# Shaping a minibinder against a MerR family regulator

The starting design is a helical minibinder of 72 residues that lays its first helix against a MerR family transcriptional regulator from Lactobacillaceae. The structures and binding effects described here are model predictions, and experiments might show something different.

Target sequence, possibly a single domain of the protein: MNIKEASERTGVSSAAIRYYEKEGLIPSIDRTENGNRDIDDRILRRIRFATQMRAAGMTIENLRRYIQLFDAQEDNTKEQIALLKTQLAEMEEKRDDLQSAIDHLKYKLDHFYDHMETTEEELREIERQHAAQVDNESNATDDEFKY

Starting binder sequence: SNESPEDSEARKDRIMSLLILFDSLIGRIRAAPELDQDLVAQARVTIDKAEGLGFEDPDDLRDLLQSVMGAF

Predicted starting complex, target first:
């Protein structure tokens, strides 16, 4: 398929696909007799993988290294696993940091509503008590002097 | 260039991240029921940032954005 079709199928712009090829994140793409890129399902899978790993936070350097290990074949499975495990640990740390931020926000929301409701009711009660006290004092004063 | 290998890789990393962000913005613009001017503005800024880092094909991104906007 051509680069436009590949872009449509992957959701990755043609400019990004060309950049992936330039930076060694996908294999060099074969050309037709007319010079147009001829992208097959193998290249589509590589485009999707590169995009997913970048979205997950893998540096371009580490992604390139993983691709080099994958393409070199044979007897580097331990290196591939080690690289992916390092990336997984980094993602788990980011998830934990985000979870902590979520928990903190939940705590603030839970106490924010309770605090606000209590404050408003407390203020209304104070105002009711002050109004009653003023009325009682005014009436008592009036009674003393009128009488 | 006099850019260190580490600085060159960091710059490429940022360019790639901006290209992925741009593609996400394009998808969100297409999915919106009306043309979302805030998303368009973010897409334009994303292109400008990539260009400032030395991405060679910013006009390809501008052409895509214009095409997507024209579908509305």
């Amino acid at each position: 398929m051509n680069i436009k079709e590949a872009s449509e199928r992957t959701g990755v712009s043609s400019a990004a696909i060309r950049y992936y090829e330039k930076e060694g994140l996908i294999p060099s793409i074969d050309r037709t007799e007319n010079g147009n890129r001829d992208i097959d399902d193998r290249i589509l899978r590589r485009i999707r993988f590169a995009t997913q790993m970048r979205a997950a936070g893998m540096t371009i350097e580490n992604l390139r290294r993983y691709i080099q290990l994958f393409d070199a074949q044979e007897d580097n499975t331990k290196e591939q696993i080690a690289l992916l495990k390092t990336q997984l640990a980094e993602m788990e740390e980011k998830r934990d940091d985000l979870q902590s931020a979520i928990d903190h926000l939940k705590y603030k929301l839970d106490h924010f509503y309770d605090h606000m409701e209590t404050t408003e009711e407390e203020l209304r009660e104070i105002e009711r008590q002050h109004a009653a006290q003023v009325d009682n004092e005014s009436n008592a004063t009036d009674d003393e002097f009128k009488y | 260039s006099n850019e260190s290998p580490e600085d060159s890789e960091a710059r490429k990393d940022r360019i790639m991240s901006l290209l992925i962000l741009f593609d996400s913005l394009i998808g969100r613009i297409r999915a919106a029921p009306e043309l979302d001017q805030d998303l368009v503005a973010q897409a334009r800024v994303t292109i400008d940032k990539a260009e400032g880092l030395g991405f060679e094909d910013p006009d390809d991104l501008r052409d895509l954005l214009q095409s997507v906007m024209g579908a509305f």

Along helix 1, binder E9, K12 and D13 form salt bridges with target R64, E23 and R54, respectively. Binder I15, M16, L19 and I20 then cover a surface that includes target A16, Y19, R54 and I60, and binder D23 hydrogen bonds to target S13. A binder loop and helix 3 supply further contacts around target A15, R18, Y19 and K22.

## The binding face of helix 1

Which is predicted to bind the target more strongly, the L19F variant or the starting design?

The starting design is. Binder L19, midway along helix 1, rests against target A16 and Y19, and phenylalanine meets the same residues. The larger, stiffer ring finds no new partner, which suggests that leucine fits this space better.

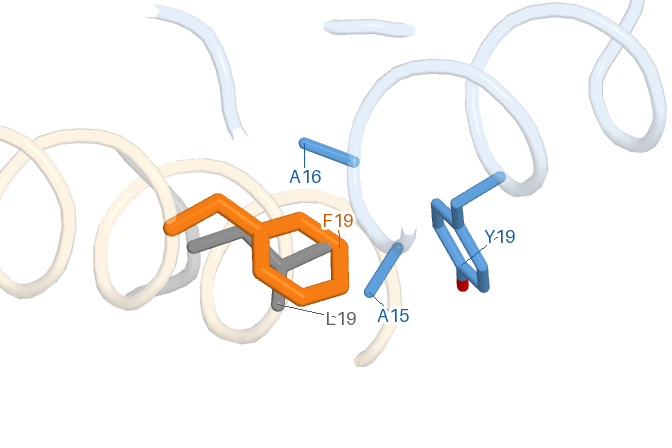
Binder mutation L19F beside target A15, A16 and Y19, with the old side chain in gray, the new one in orange and target residues in blue. These views use one predicted model apiece and draw its polar contacts as dashes; only those that persist from model to model count as bonds in the text.

Where does a variant combining E9Y, K12F and L19W land relative to the starting design?

Far below it, by prediction. Aromatic rings replace the binder charges that paired with target R64 and E23, as well as the leucine against target A16 and Y19. The variant cannot be placed reliably on the target, so its contacts are unknown. Lost salt bridges and added bulk are plausible causes, but this variant cannot separate them.

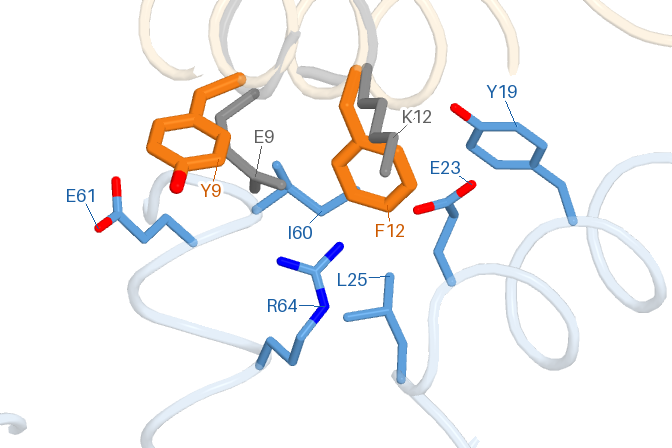
Binder mutations K12F and E9Y, overlaid on the earlier design's pose, near target E23, I60, E61 and R64.

## The binder loop beside target Y19 and K22

Does E56S make the binder–target association less stable?

No, computed stability is about the same. Binder E56 forms a salt bridge from the loop to target K22, whereas serine only grazes that lysine. The pair seems to contribute little, as is common when water competes for surface charges. The starting design is retained.

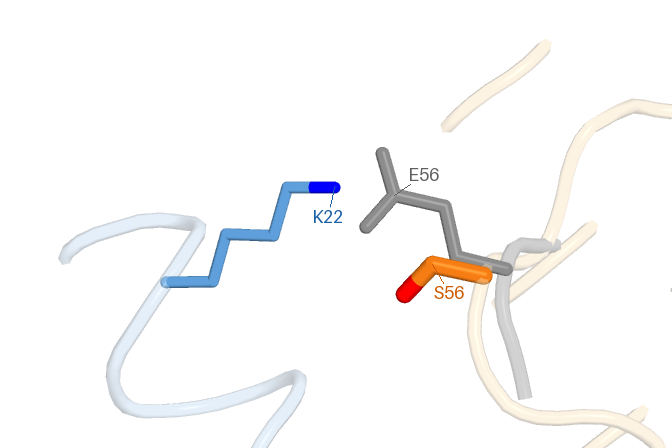
Binder mutation E56S next to target K22.

How does F55L rank against the starting design?

It is predicted to bind more weakly. In the same loop, binder F55 lies against target A15 and Y19. Leucine loses the alanine and makes only a glancing contact with the tyrosine, so the reach and broad face of the ring probably matter here.

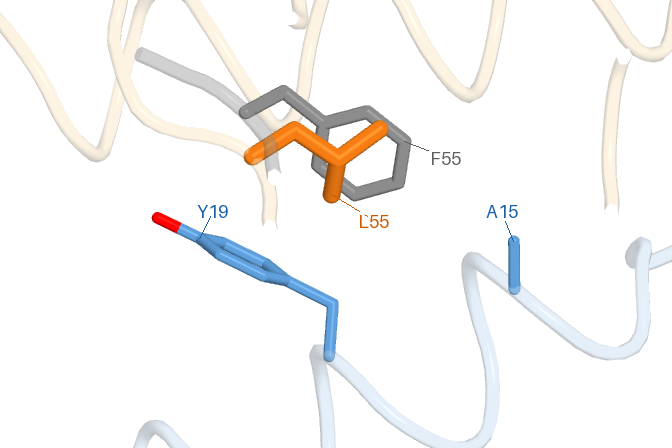
Binder mutation F55L with target A15 and Y19.

## Helix 1 around target I60

Where does the M16Y variant fall relative to the starting design?

Below it in predicted binding. Binder M16 nestles among target Y19, Y20, L25, R54 and I60. Tyrosine keeps most of these neighbours, reaches target L63 and hydrogen bonds to the backbone of target A50, but loses target Y19. The new contacts apparently do not repay that loss, or the cost of housing a rigid ring with a polar tip.

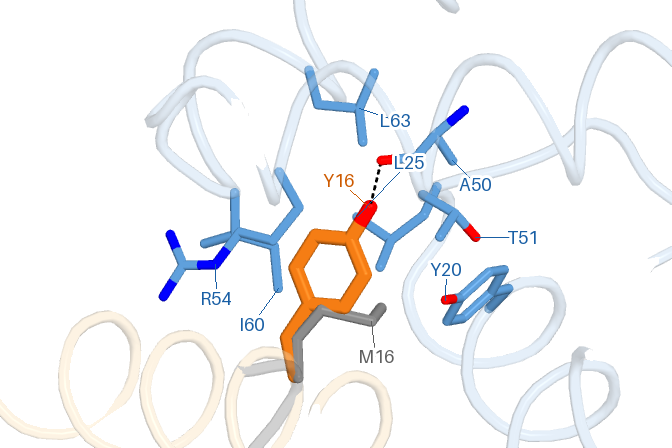
Binder mutation M16Y among target Y20, L25, A50, R54, I60 and L63.

Does E9Y on its own make the association less stable?

Yes, the modelled association becomes less stable. Near the start of helix 1, binder E9 pairs with target R64, while tyrosine leans on target E61 instead. A neutral ring seems a poor substitute for the acid, which may also offset the repulsion between target R64 and nearby binder K12.

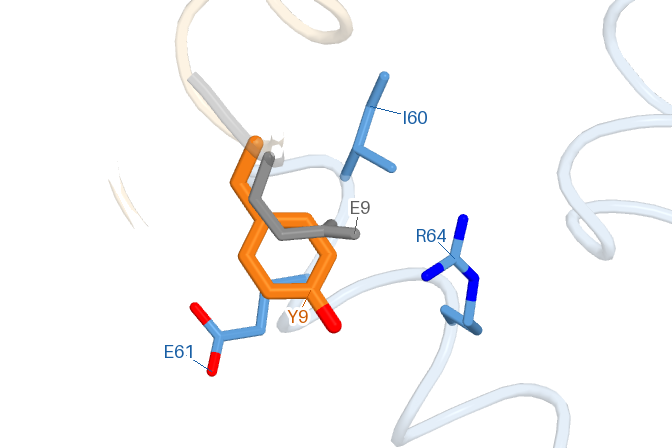
Binder mutation E9Y near target I60, E61 and R64.

Which should bind more strongly, the starting design or a variant carrying D13E, A50L and P58V?

The variant is predicted to be stronger, and it becomes the best design so far, with all three mutations carried forward. Binder D13 forms a salt bridge and a backbone hydrogen bond with target R54, and it both touches target I60 and hydrogen bonds to its backbone. Glutamate, one carbon longer, preserves all this and also reaches target T59.

Binder positions 50, in helix 2, and 58, in helix 3, make no lasting target contact before or after. They could still act through the fold, for example by altering how the helices sit together. The gain cannot be assigned to any one mutation.

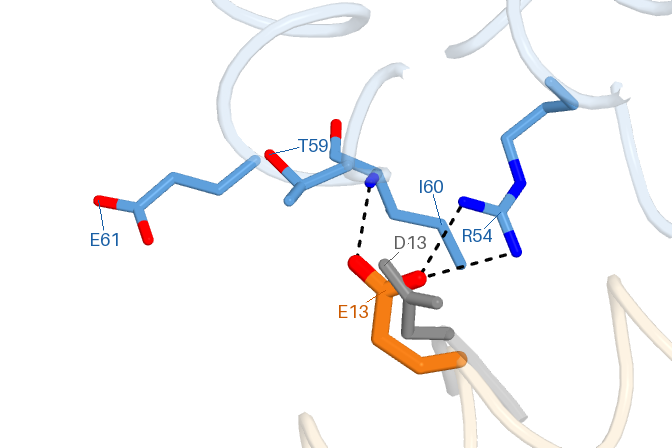
Binder mutation D13E with target R54, T59, I60 and E61.

## The binder acids facing target R18

Where does the D60Y variant land relative to the best design so far?

It is predicted to land far below. Binder D60, in helix 3, forms a salt bridge with target R18. Tyrosine gives this up and settles against target S14 and A15. Matching the arginine's charge is likely worth much more than covering the surface next to it.

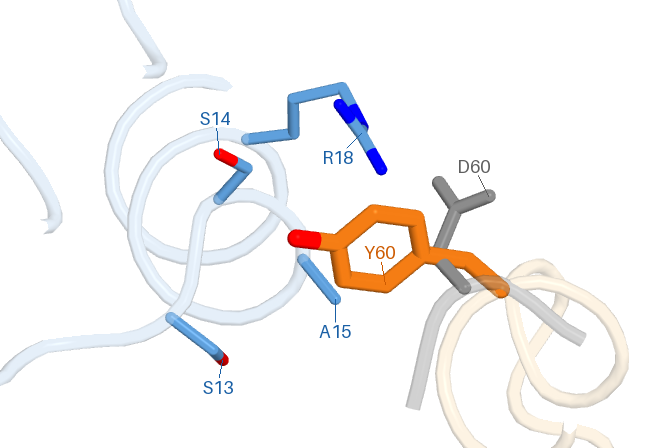
Binder mutation D60Y beside target S13, S14, A15 and R18.

Does D57N destabilize the complex?

Yes, the computed complex is much less stable. In the best design so far, binder loop residue D57 touches target A15 and forms a salt bridge with target R18. Asparagine merely brushes the arginine, and elsewhere binder M16 loses contact with target L25. Because asparagine is nearly the same size as aspartate, the missing charge is the likeliest explanation.

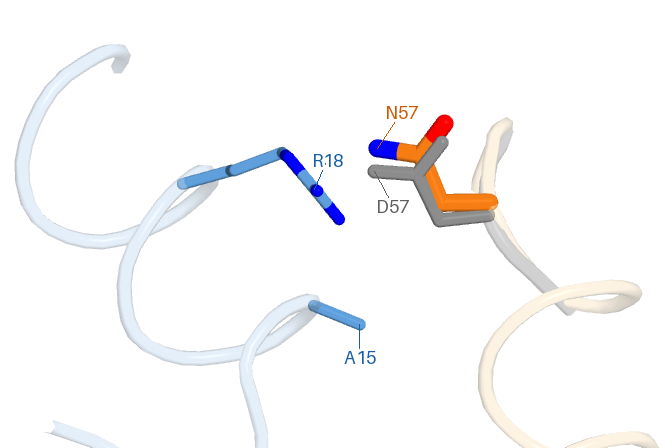
Binder mutation D57N with target A15 and R18.

## Along helix 1

How does a variant with E13I, M16L and L19V rank against the best design so far?

It is expected to bind far more weakly. Isoleucine at binder position 13 still touches target I60, but loses the hydrogen bond to that backbone and the links to target R54 and T59. Binder L16 keeps the same neighbours as methionine, while the shorter binder V19 holds target A16 and no longer reaches target Y19. The contacts cast suspicion on binder positions 13 and 19, although neither is isolated here.

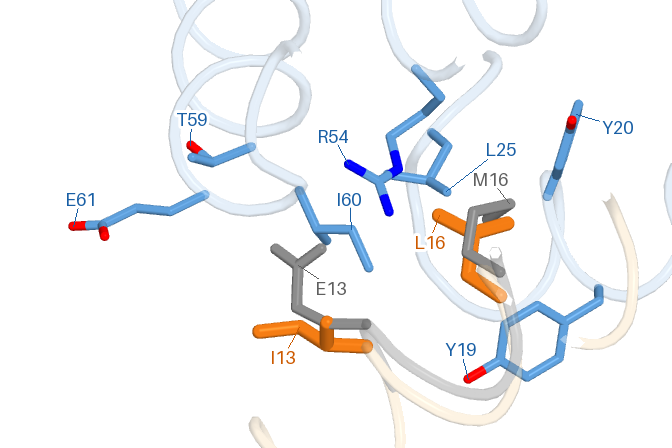
Binder mutations M16L and E13I among target Y19, Y20, L25, R54, T59 and I60.

Where does E13R stand relative to the best design so far?

Far below it in modelled binding. Arginine keeps the backbone hydrogen bond to target R54, still touches target I60 and finds a salt bridge with target E61. However, the salt bridge to target R54 and the hydrogen bond to the target I60 backbone disappear, and binder M16 parts from target Y19. This site appears to need an acid, which can both pair with arginine and accept a backbone hydrogen bond.

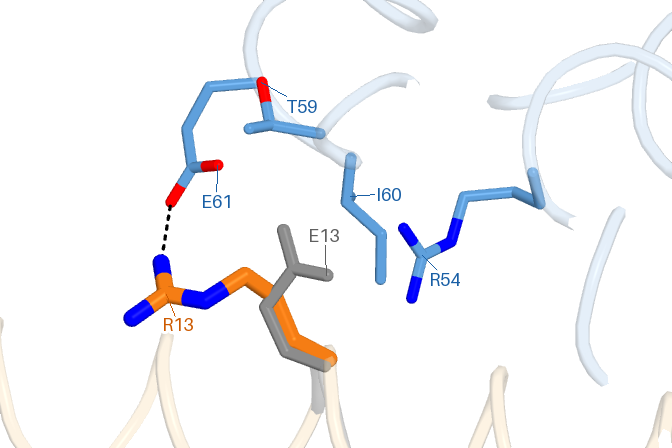
Binder mutation E13R near target R54, T59, I60 and E61.

Does R30K make the association less stable?

No, predicted stability is essentially unchanged. Binder position 30 lies toward the far end of helix 1, where neither arginine nor lysine engages the target consistently. A swap that conserves charge in such a place has little to disturb, and the best design so far keeps R30.

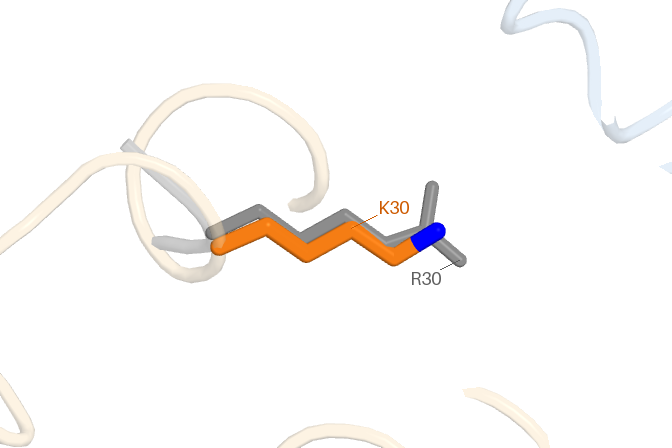
Binder mutation R30K, with no target residue close enough to be drawn.

When L19F is made in the design carrying D13E, A50L and P58V, which binds more strongly, the variant or its parent?

The parent is predicted to, by a wide margin. Binder L19 contacts target A16 and Y19, and phenylalanine now touches target A15 as well. An added contact need not mean a better fit, and the ring may crowd this surface. The contacts do not explain why the penalty is larger than in the starting design.

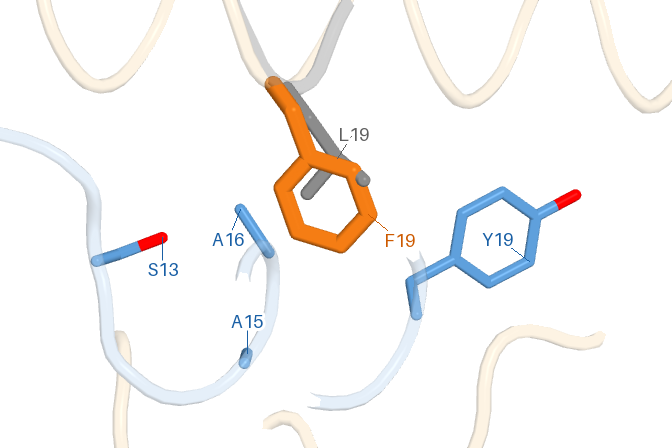
Binder mutation L19F beside target S13, A15, A16 and Y19.

Where does the M16V variant land relative to the best design so far?

Above it in predicted binding, so M16V is carried forward. Valine keeps methionine's contacts with target Y19, R54 and I60 and gives up target Y20 and L25. Meanwhile, binder I20 gains a contact with target T51. A compact side chain may let the helix seat more comfortably, and it has less flexibility to lose on binding. A preference for compactness would also fit the poorer result with tyrosine here.

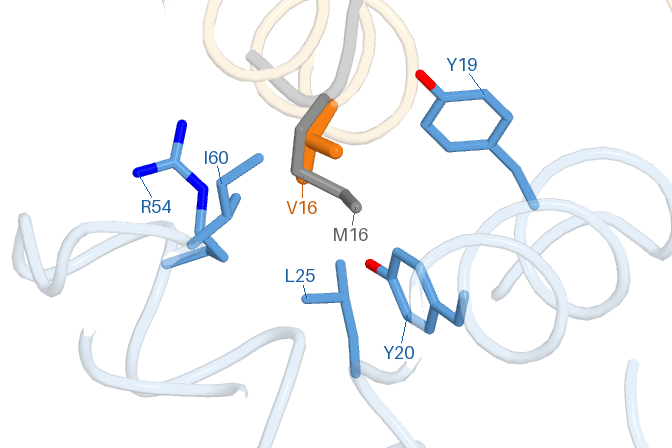
Binder mutation M16V among target Y19, Y20, L25, R54 and I60.

Does adding S17D make the binder–target association less stable?

No, the association is predicted to become more stable, and S17D joins the best design so far. The hydrogen bond from binder S17 to target R54 becomes a salt bridge. Binder E13 now lies against that arginine, keeping its own salt bridge but losing the backbone hydrogen bond to it, and binder V16 loses target I60. Flanking the arginine with acids seems to outweigh those losses.

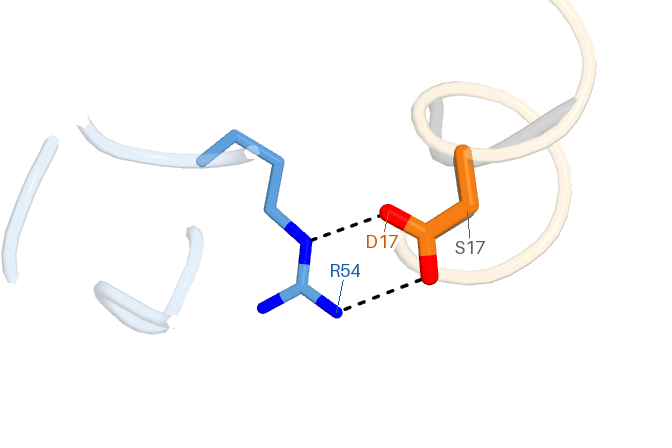
Binder mutation S17D next to target R54.

How does a variant combining D17S, L19Y and D23A rank against the best design so far?

Its predicted binding is far weaker, and it is set aside. The mutations remove the binder D17 salt bridge to target R54, put a ring where leucine met target A16 and Y19, and strip away the binder D23 carboxylate, which sat by target V12 and hydrogen bonded to the side chain and backbone of target S13. No dependable bound arrangement emerges. Earlier variants argue against serine at binder position 17 and a ring at 19, but the separate cost of D23A is unknown.

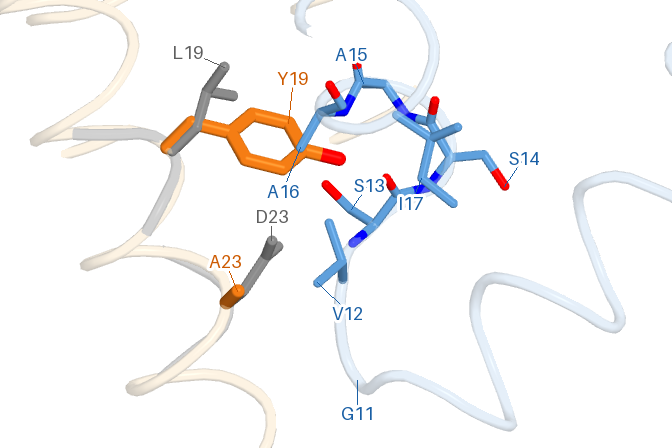
Binder mutations D23A and L19Y, overlaid on the earlier design's pose, near target V12, S13, A15 and A16.

## The whole interface

The best design overall carries D13E, M16V, S17D, A50L and P58V. It is predicted to bind far better than the starting design, and its interface is modelled with confidence.

Final binder sequence: SNESPEDSEARKERIVDLLILFDSLIGRIRAAPELDQDLVAQARVTIDKLEGLGFEDVDDLRDLLQSVMGAF

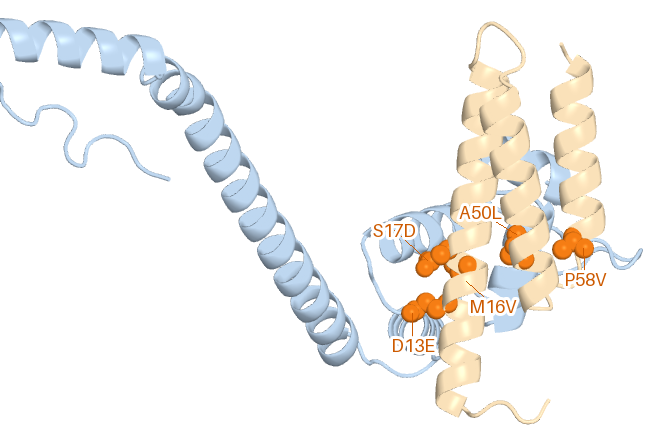
The final complex, with the target in pale blue, the binder in pale orange and the side chains that differ from the start as orange spheres.

The predictions favor acids facing the target's arginines: binder E13 and D17 at target R54, binder D57 and D60 at target R18, and binder E9 at target R64. The salt bridge from binder E56 to target K22 appears dispensable. Binder K12 and D23 keep polar contacts with target E23 and S13, respectively, though neither is tested alone.

Between these charged sites, the predictions favor nonpolar side chains sized to their place around target Y19: a compact valine at binder position 16, leucine at 19 and phenylalanine at 55. They disfavor aromatic rings at binder positions 16 and 19, shrinking binder F55 to leucine, and neutralizing or reversing the acids that face arginine, even when the replacement finds new contacts.